# Nanobody mutations against a DUF7696 family protein from Burkholderiaceae

The target was a DUF7696 family protein from Burkholderiaceae; the sequence used, which may be one domain of it, was: MLLKNNLDTRIAEVIRSRISEERAYFDTSSPQWREQCEAADAATRTERERGVLLSHITETRGHATAERISRNAEAYRKSAIFFLETVSKRPRGGLLTFSANC

The starting binder was a nanobody, numbered here, like the target, sequentially along the chain shown: QVQLVESGGGSVQAGGSLRLSCAASGSTSSIYSVGWFRQAPGKEREGVAALTIRRLRTYYADSVKGRFTVSLDNAKNTVYLQMNSLKPEDTALYYCAATQLILFGPPGPGDYSYWGQGTQVTVSA

Here is the predicted structure of the unmutated complex.
Amino acid sequence: MLLKNNLDTRIAEVIRSRISEERAYFDTSSPQWREQCEAADAATRTERERGVLLSHITETRGHATAERISRNAEAYRKSAIFFLETVSKRPRGGLLTFSANC
Amino acid sequence: QVQLVESGGGSVQAGGSLRLSCAASGSTSSIYSVGWFRQAPGKEREGVAALTIRRLRTYYADSVKGRFTVSLDNAKNTVYLQMNSLKPEDTALYYCAATQLILFGPPGPGDYSYWGQGTQVTVSA
Repeated sequence: MLLKNNLDTRIAEVIRSRISEERAYFDTSSPQWREQCEAADAATRTERERGVLLSHITETRGHATAERISRNAEAYRKSAIFFLETVSKRPRGGLLTFSANC
Repeated sequence: QVQLVESGGGSVQAGGSLRLSCAASGSTSSIYSVGWFRQAPGKEREGVAALTIRRLRTYYADSVKGRFTVSLDNAKNTVYLQMNSLKPEDTALYYCAATQLILFGPPGPGDYSYWGQGTQVTVSA
């Protein structure tokens, strides 16, 4: 429904904006940063797209890796929802776009 | 894997001070944030203070602002909670916790994956 799609868009905006801010404070060549990016990418996708992505990761990199990414993506989504409901009630500026080098 | 060990708890009279320590070991370079939580008998675990390791951004519960200070000693991989002007309602089991995930807002207990065993703080009237 339209309300669900609007929420998913706002969740994705929060996650992308925060990852972009934190990029300056991480070693972007590290495995830790890459895992954060994978979890954030999964968290910003629709439910259907996330399922397809996780199935692909299961096939290519194994079930344990896919489960870890899935758990972290869910944690990112829950944290973004909490932020939207309690902290970010005032209007905010426009969408920040991820760089290709996430 | 991250292991956390709290210390510094004890008994103190109201108005007194204590400093808690949270020593981290293991994969400490991957930690994003360390937080302090507390749980009194019959109550839910609640956030007390938190610190992001790289940005040193701090968060405090309203009930402890101005009295408690969270800080980091990177050389020792240790986070401190300085507790001043203690009140009987601060009596609780205090935990430190760590997460490797980037946080988007004020941290809560569900945001943390690694937990210490806790240290007791008891404040007498």

The structures in this section, and every statement about binding, come from computation and not from laboratory measurement.

## Round 1: R55K

Should R55K be made in the starting design, recognition of the target was predicted to deteriorate, so the start remained the current lead. Arg55, in CDR2, formed salt bridges with the target's Glu21 and Glu22 and packed against its Tyr25, although it also lay near the like-charged Arg18. The model gave no dependable placement for Lys55. Since lysine keeps the positive charge, charge alone was probably not enough; arginine's broader charged group may be better suited to two neighboring acids.

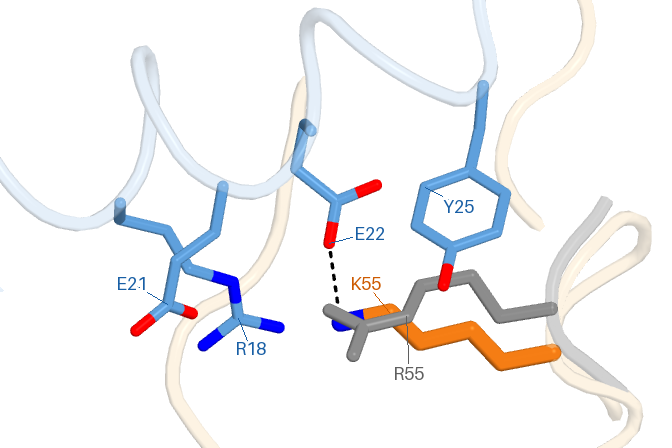
Close-up of R55K near the target's Arg18, Glu21, Glu22 and Tyr25, with the old side chain in gray, the new one in orange and the target's residues in blue. Each close-up shows one of several predicted models, with close polar atoms joined by dashes; the discussion ignores those that don't recur across predictions.

## Round 2: I102H

When I102H was modeled, the complex with the target was predicted to be destabilized, and the mutation was dropped. Ile102, in CDR3, packed against the target's Arg18, Glu22, Phe26 and Tyr76, while its backbone hydrogen-bonded to Tyr76. His102 could not be placed with confidence. A plausible reason is that histidine, being more polar, gave up some of the greasy contact that isoleucine made with the aromatic residues.

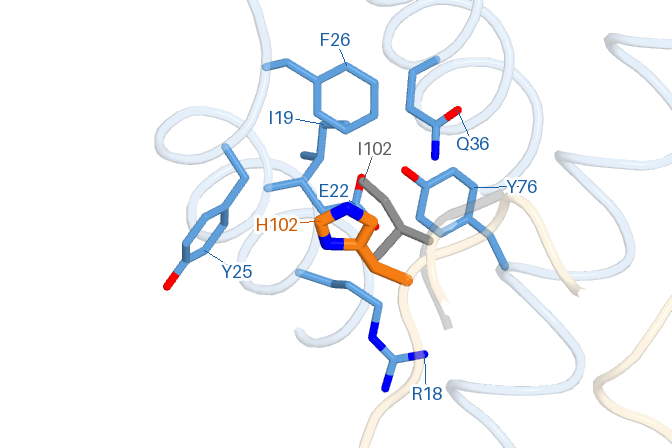
Close-up of I102H, with the target's Arg18, Ile19, Glu22, Tyr25, Phe26, Gln36 and Tyr76.

## Round 3: L103Q

With L103Q in place, predicted binding rose by a large margin, and the mutation was carried forward into a new current lead. Leu103, in CDR3, had met the target only through a backbone hydrogen bond to Arg18, and Gln103 kept that bond. The visible gain lay next door, where Ile102 now packed against the target's Gln36 and hydrogen-bonded to it through its backbone. No new contact from the glutamine side chain accounted for the size of the predicted improvement.

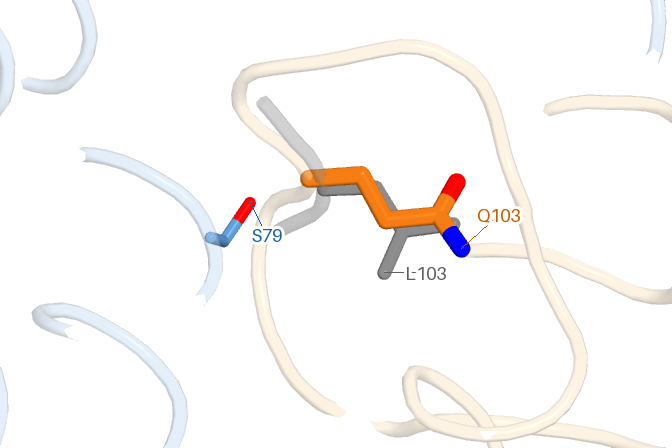
Close-up of L103Q, with the target's Ser79.

## Round 4: Y32R, Y59F and G105Q

Predicted binding with Y32R, Y59F and G105Q together worsened greatly, and the current lead stood. In that lead, Tyr32 of CDR1 hydrogen-bonded to the target's Arg18 and Glu22 and packed against Glu22 and Phe26. Tyr59 of CDR2 packed against the target's Leu96 and Phe98, and Gly105 of CDR3 made only slight contact with Ser79 and Phe83. None of the three replacements received a trustworthy position. Y32R brought a positive charge close to the target's Arg18, a likely source of repulsion, but this round could not divide the blame.

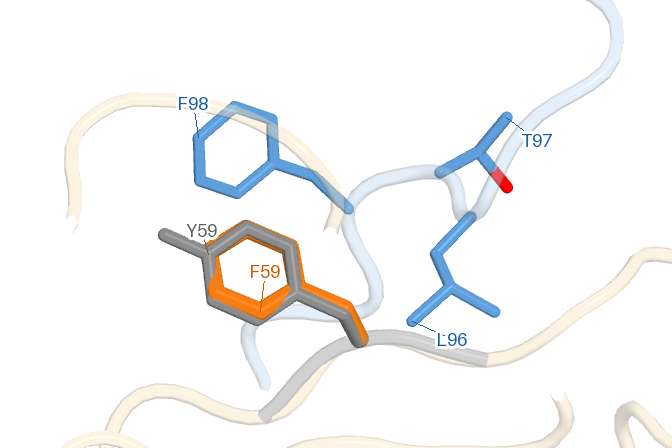
Close-up of Y59F, the variant laid onto the earlier design's pose, with the target's Leu96, Thr97 and Phe98.

## Round 5: Y32R

In silico, Y32R on its own should strongly lower affinity for the target, and it was not kept. The same tyrosine contacts with Arg18, Glu22 and Phe26 were at stake, and again Arg32 had no reliable modeled placement. This round showed that the arginine was harmful in the predictions without any partner. Glu22 might have been expected to welcome a positive charge, but the nearby Arg18 would oppose it, and the aromatic ring that faced Phe26 was gone.

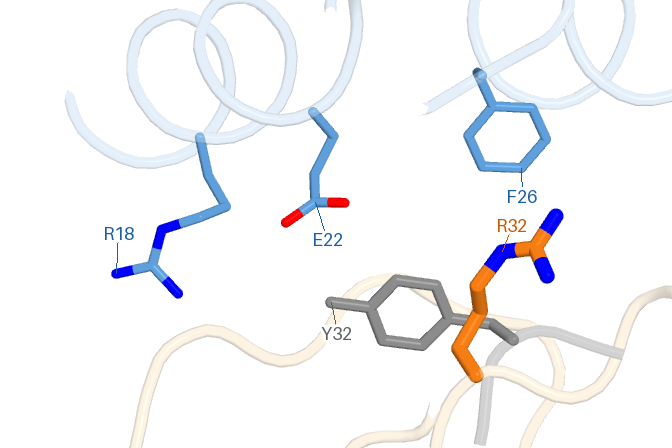
Close-up of Y32R, with the target's Arg18, Glu22 and Phe26.

## Round 6: R54H

R54H in the binder, when compared with the current lead, produced much looser predicted binding, and Arg54 was retained. This CDR2 residue packed against the target's Tyr25 and Phe26. The modeling left the position of His54 unsettled. Histidine is aromatic, so aromaticity alone evidently did not replace what arginine supplied; its shorter reach and weaker positive charge are possible reasons.

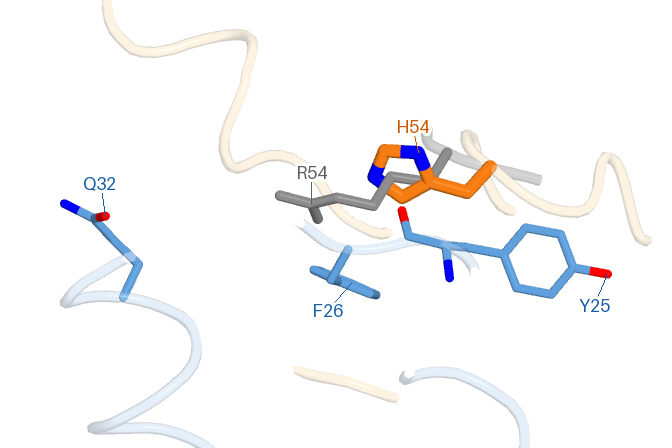
Close-up of R54H, with the target's Tyr25, Phe26 and Gln32.

## Round 7: F104D

Should F104D be made, recognition of the target was predicted to deteriorate severely, and the current lead was unchanged. Phe104, in CDR3, packed against the target's Val14, Ile15, Arg18, Tyr76 and Ser79, and its backbone hydrogen-bonded to Ser79. Asp104 had no pose that could be relied on. The likely problem was the placing of a small, charged side chain in a largely apolar pocket, with the nearby Arg18 apparently too little compensation.

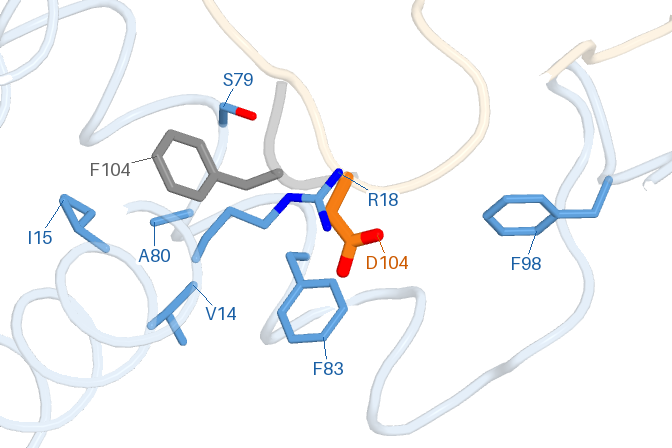
Close-up of F104D, the variant laid onto the earlier design's pose, with the target's Val14, Ile15, Arg18, Ser79, Ala80, Phe83 and Phe98.

## Round 8: Y32T, P107G and G110Y

When Y32T, P107G and G110Y were modeled together, the complex with the target was predicted to be heavily destabilized, and none was carried forward. Tyr32 still held its contacts with the target's Arg18, Glu22 and Phe26. In CDR3, Pro107 packed against Leu96, and Gly110 came only marginally into contact with Lys78. All three new residues lacked a confident placement. Threonine retains a hydroxyl but loses the aromatic ring, which may have contributed; the separate effects remained unknown.

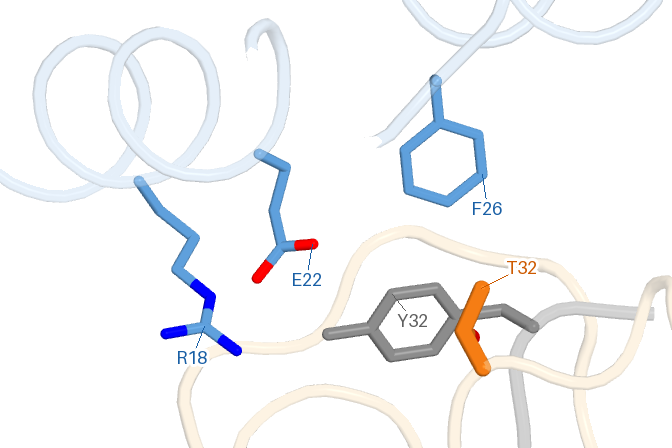
Close-up of Y32T, with the target's Arg18, Glu22 and Phe26.

## Round 9: Q100N

With Q100N in place, predicted binding rose, and the mutated design became the current lead. Residue 100, in CDR3, hydrogen-bonded to the target's Gln36 through its backbone both before and after the change. Elsewhere, Ile102 lost its backbone hydrogen bond to Tyr76. The listed contacts therefore did not explain the improvement. Asparagine is the shorter of two similar polar side chains, but how that helped was not apparent.

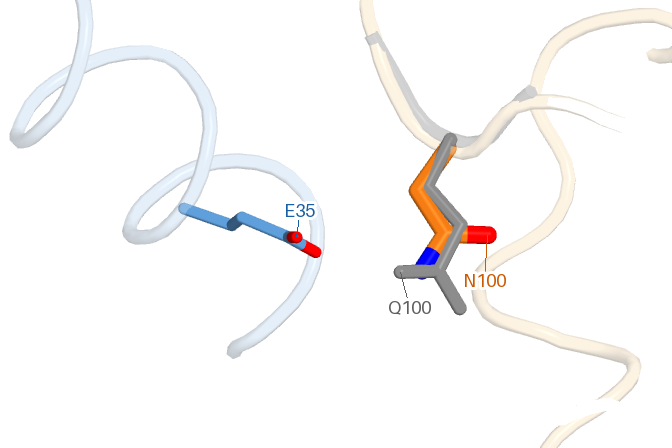
Close-up of Q100N, with the target's Glu35.

## Round 10: R54S

Predicted binding with R54S worsened, and Arg54 stayed in the current lead. The arginine's packing against the target's Tyr25 and Phe26 gave way to slight contact between Ser54 and the target's Glu22 and Tyr25. Serine is small and uncharged, so it probably could not cover the aromatic surface that the long arginine had reached.

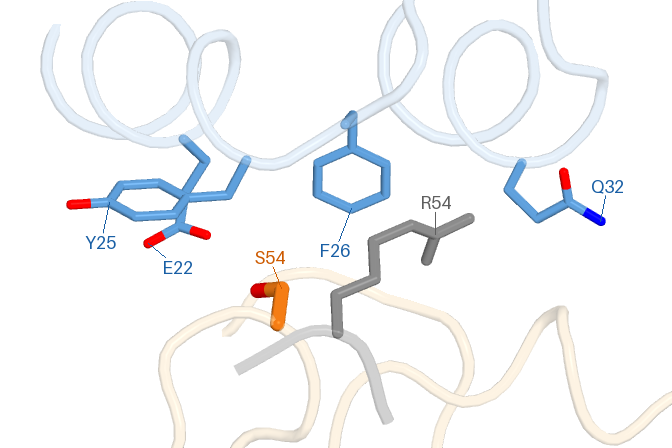
Close-up of R54S, with the target's Glu22, Tyr25, Phe26 and Gln32.

## Round 11: Y32Q, N100F and L101V

In silico, Y32Q, N100F and L101V together should lower affinity for the target, and the current lead was kept. Gln32 packed against the target's Phe26 and Gln36 but lost tyrosine's hydrogen bond to Glu22 and its packing there. Phe100 preserved the backbone hydrogen bond to Gln36, and Val101 packed against Asn72, Ala75 and Tyr76, where Leu101 had met only Asn72 and Tyr76. The pose shifted: Ser30 gained a hydrogen bond to Glu35, and Ile102 regained its backbone bond to Tyr76 and packed against Arg18, while Arg55 lost its salt bridge with Glu21. The lost contacts with the two acids may have outweighed the gains, but no single mutation could be held responsible.

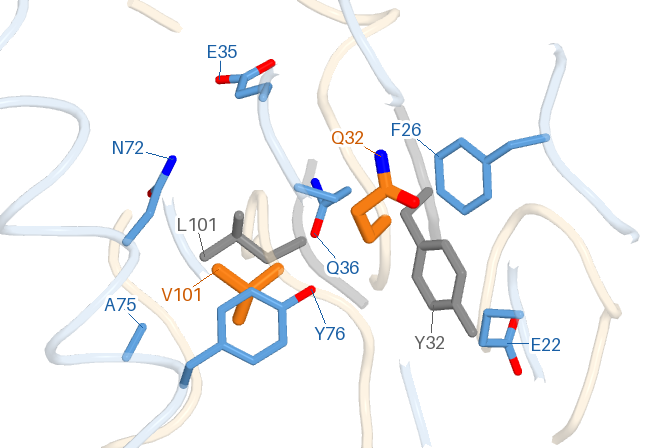
Close-up of L101V and Y32Q, with the target's Glu22, Phe26, Glu35, Gln36, Asn72, Ala75 and Tyr76.

## Round 12: S29L

S29L in the binder, when compared with the current lead, produced tighter predicted binding, and Leu29 was carried forward. Position 29 lies in CDR1, at the margin of the interface. Serine had only grazed the target's Gln32, and leucine did no more. The contacts offered no explanation for the gain.

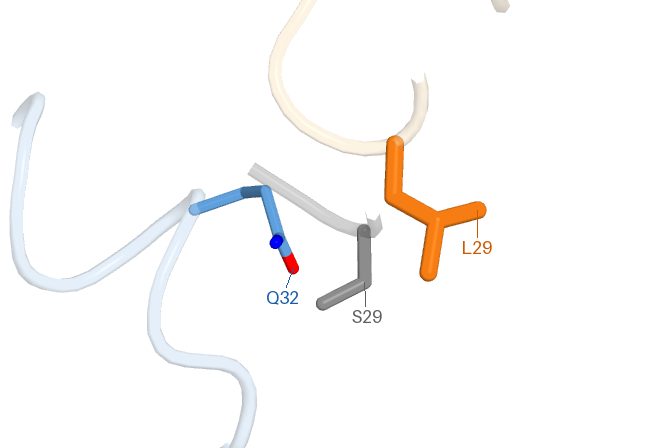
Close-up of S29L, with the target's Gln32.

## Round 13: S30P, Y32R and R54G

Should S30P, Y32R and R54G be made together, recognition of the target was predicted to deteriorate severely, and all three were discarded. Ser30 had only light contact with the target's Gln32. Tyr32 hydrogen-bonded to Glu22 and packed against it and Phe26, and Arg54 packed against Tyr25 and Phe26. No replacement was confidently positioned. Y32R had already been harmful alone in the predictions, and glycine has no side chain with which to replace arginine's packing, but the share of each mutation was not resolved.

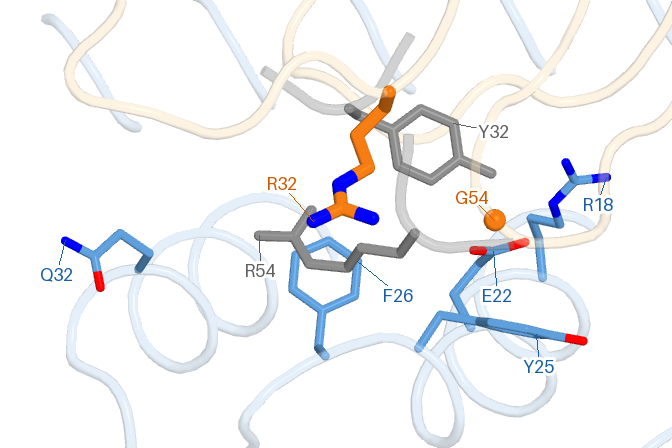
Close-up of Y32R and R54G, with the target's Arg18, Glu22, Tyr25, Phe26 and Gln32.

## Round 14: Q103L, P107A and G108D

When Q103L, P107A and G108D were modeled together, the complex with the target was predicted to be stabilized, and all three entered the new current lead. Leu103 now packed against the target's Ala75 and Tyr76, whereas Gln103 had contributed a backbone hydrogen bond to Arg18. Pro107 had packed against Leu96; Ala107 instead met Lys78, Ser79 and Phe82. Asp108 formed a salt bridge with Lys78, where Gly108 had made no lasting contact. The pose also shifted, so that Tyr32 moved from Glu22 to the target's Gln32, and Thr52 of CDR2 took over a hydrogen bond to Glu22. The opposite charges of Asp108 and Lys78 offer a sensible partial reason, though the three mutations were never separated.

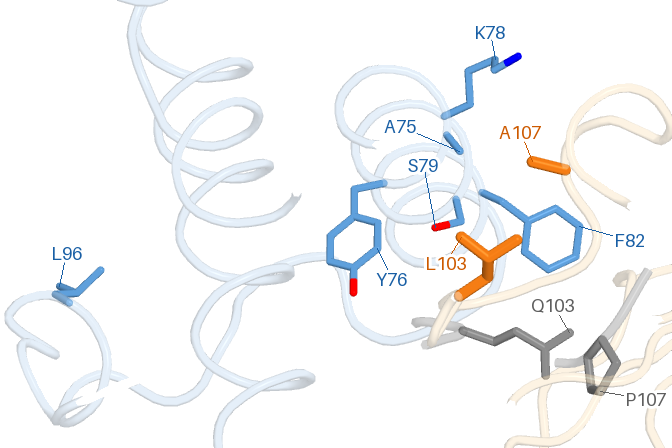
Close-up of Q103L and P107A, with the target's Ala75, Tyr76, Lys78, Ser79, Phe82 and Leu96.

## Round 15: G105S

With G105S in place, predicted binding fell sharply, and Gly105 was kept. The glycine had made slight contact with the target's Ser79 and Phe82, and Ser105 made equally slight contact with Lys78 and Ser79. The larger change was a shift in pose: Tyr32 returned to Glu22 and Arg55 gained a salt bridge with it, while Thr52 lost its contacts there. Glycine is the smallest and most flexible residue, so even a small side chain may have disturbed the loop.

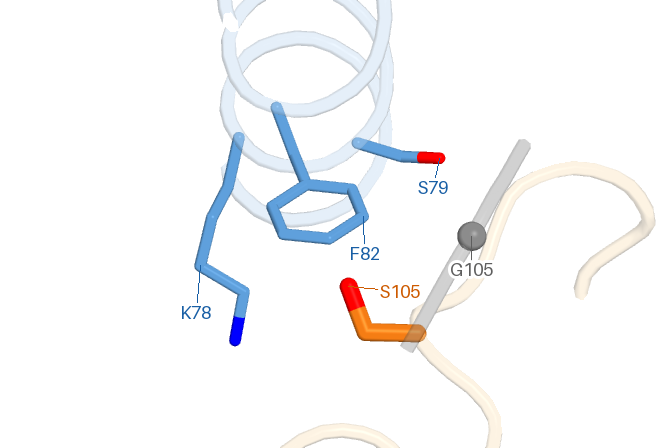
Close-up of G105S, with the target's Lys78, Ser79 and Phe82.

## Round 16: L101H

Predicted binding with L101H worsened greatly, and the current lead was unchanged. Leu101, in CDR3, packed against the target's Asn72 and Tyr76, but His101 could not be located with confidence. Replacing an apolar side chain with a more polar one probably weakened this packing.

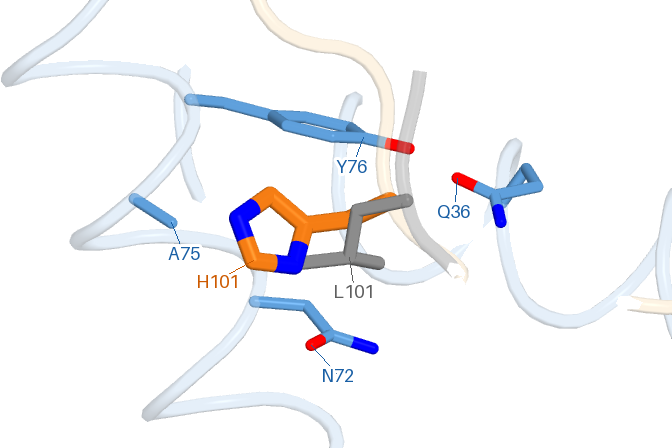
Close-up of L101H, with the target's Gln36, Asn72, Ala75 and Tyr76.

## Round 17: Y59Q, L101V and G105N

In silico, Y59Q, L101V and G105N together should strongly lower affinity for the target, and none was adopted. Tyr59 had packed against the target's Arg18 and Phe83, contacts that Gln59 did not sustain. Val101 still packed against Asn72 and Tyr76, and Asn105 packed against Phe82. The pose shifted, giving Tyr32 hydrogen bonds to Arg18 and Glu22 but costing Thr52 its contacts with Glu22. Loss of the aromatic ring at position 59 is one possible cause, and a side chain at position 105 is another.

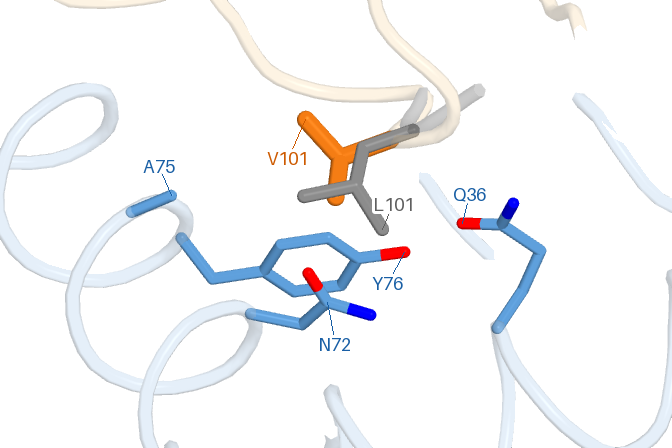
Close-up of L101V, with the target's Gln36, Asn72, Ala75 and Tyr76.

## Round 18: L29S, R55G and F104L

L29S, R55G and F104L in the binder, when compared with the current lead, produced much looser predicted binding, and all three were rejected. Neither Leu29 nor Ser29 held a steady contact with the target. Arg55 had packed against Glu21, Glu22 and Tyr25 and formed a salt bridge with Glu21, all of which Gly55 lost. Phe104 had packed against Ile15, Arg18, Ile19, Tyr76, Ser79 and Ala80, whereas Leu104 held no steady contact. The pose shifted as well, and a new salt bridge from Arg57 to Glu22 did not compensate. Losing both a charged anchor and a large aromatic one would fit the result, but their effects were not separated.

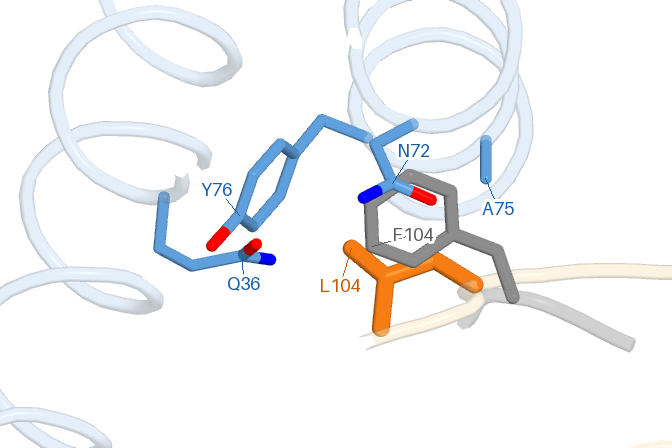
Close-up of F104L, the old binder laid onto the new pose, with the target's Gln36, Asn72, Ala75 and Tyr76.

## The final design

The best design overall was the one formed in round 14, with binding predicted to be far better than that of the start. It differed from the start by S29L, Q100N, P107A and G108D; position 103 had passed through glutamine and returned to leucine. Its sequence was: QVQLVESGGGSVQAGGSLRLSCAASGSTLSIYSVGWFRQAPGKEREGVAALTIRRLRTYYADSVKGRFTVSLDNAKNTVYLQMNSLKPEDTALYYCAATNLILFGPADPGDYSYWGQGTQVTVSA

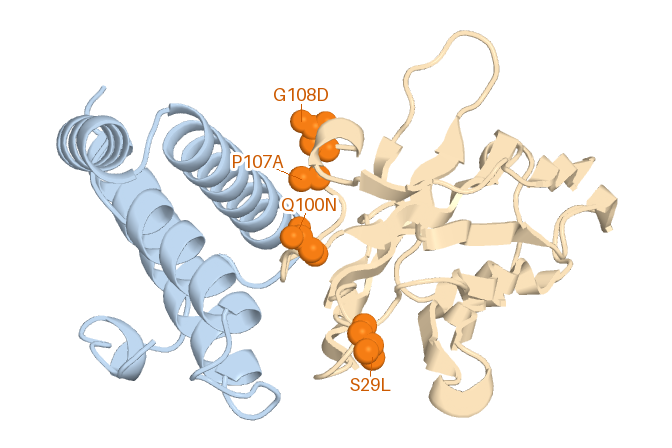
The whole final complex, with the target in pale blue, the binder in pale orange and the side chains that differ from the start as orange spheres.

## What this target wants from a binder

The predictions favor an apolar CDR3 core flanked by well-placed charges. Position 104 calls for a large aromatic side chain: phenylalanine filled the pocket around the target's Ile15, Arg18, Tyr76 and Ser79, aspartate failed alone, and leucine failed in company. Positions 101 and 102 favor apolar residues, since histidine was harmful at each. Valine at 101 kept its packing, but was tried only within losing combinations.

In CDR2, arginine is favored at 54, against the target's Tyr25 and Phe26, and at 55, beside Glu21 and Glu22. Shorter residues at 54 fared worse, and even lysine was a poor substitute at 55. Tyrosine is the safest choice at 59, although its replacements were never tested alone.

In CDR1, tyrosine at 32 is preferred. Arginine there should be avoided; threonine and glutamine appeared only in losing groups. Leucine at 29 was favored for reasons the contacts do not show.

Glycine should be kept at 105, where serine alone was costly. An acid at 108 can pair with the target's Lys78, and alanine at 107 accompanied it, but their credit is shared with leucine at 103. That position accepted glutamine in one setting and leucine in another, so its best residue seems to depend on the surrounding loop. Asparagine at 100 was modestly supported, with the contact there coming from the backbone.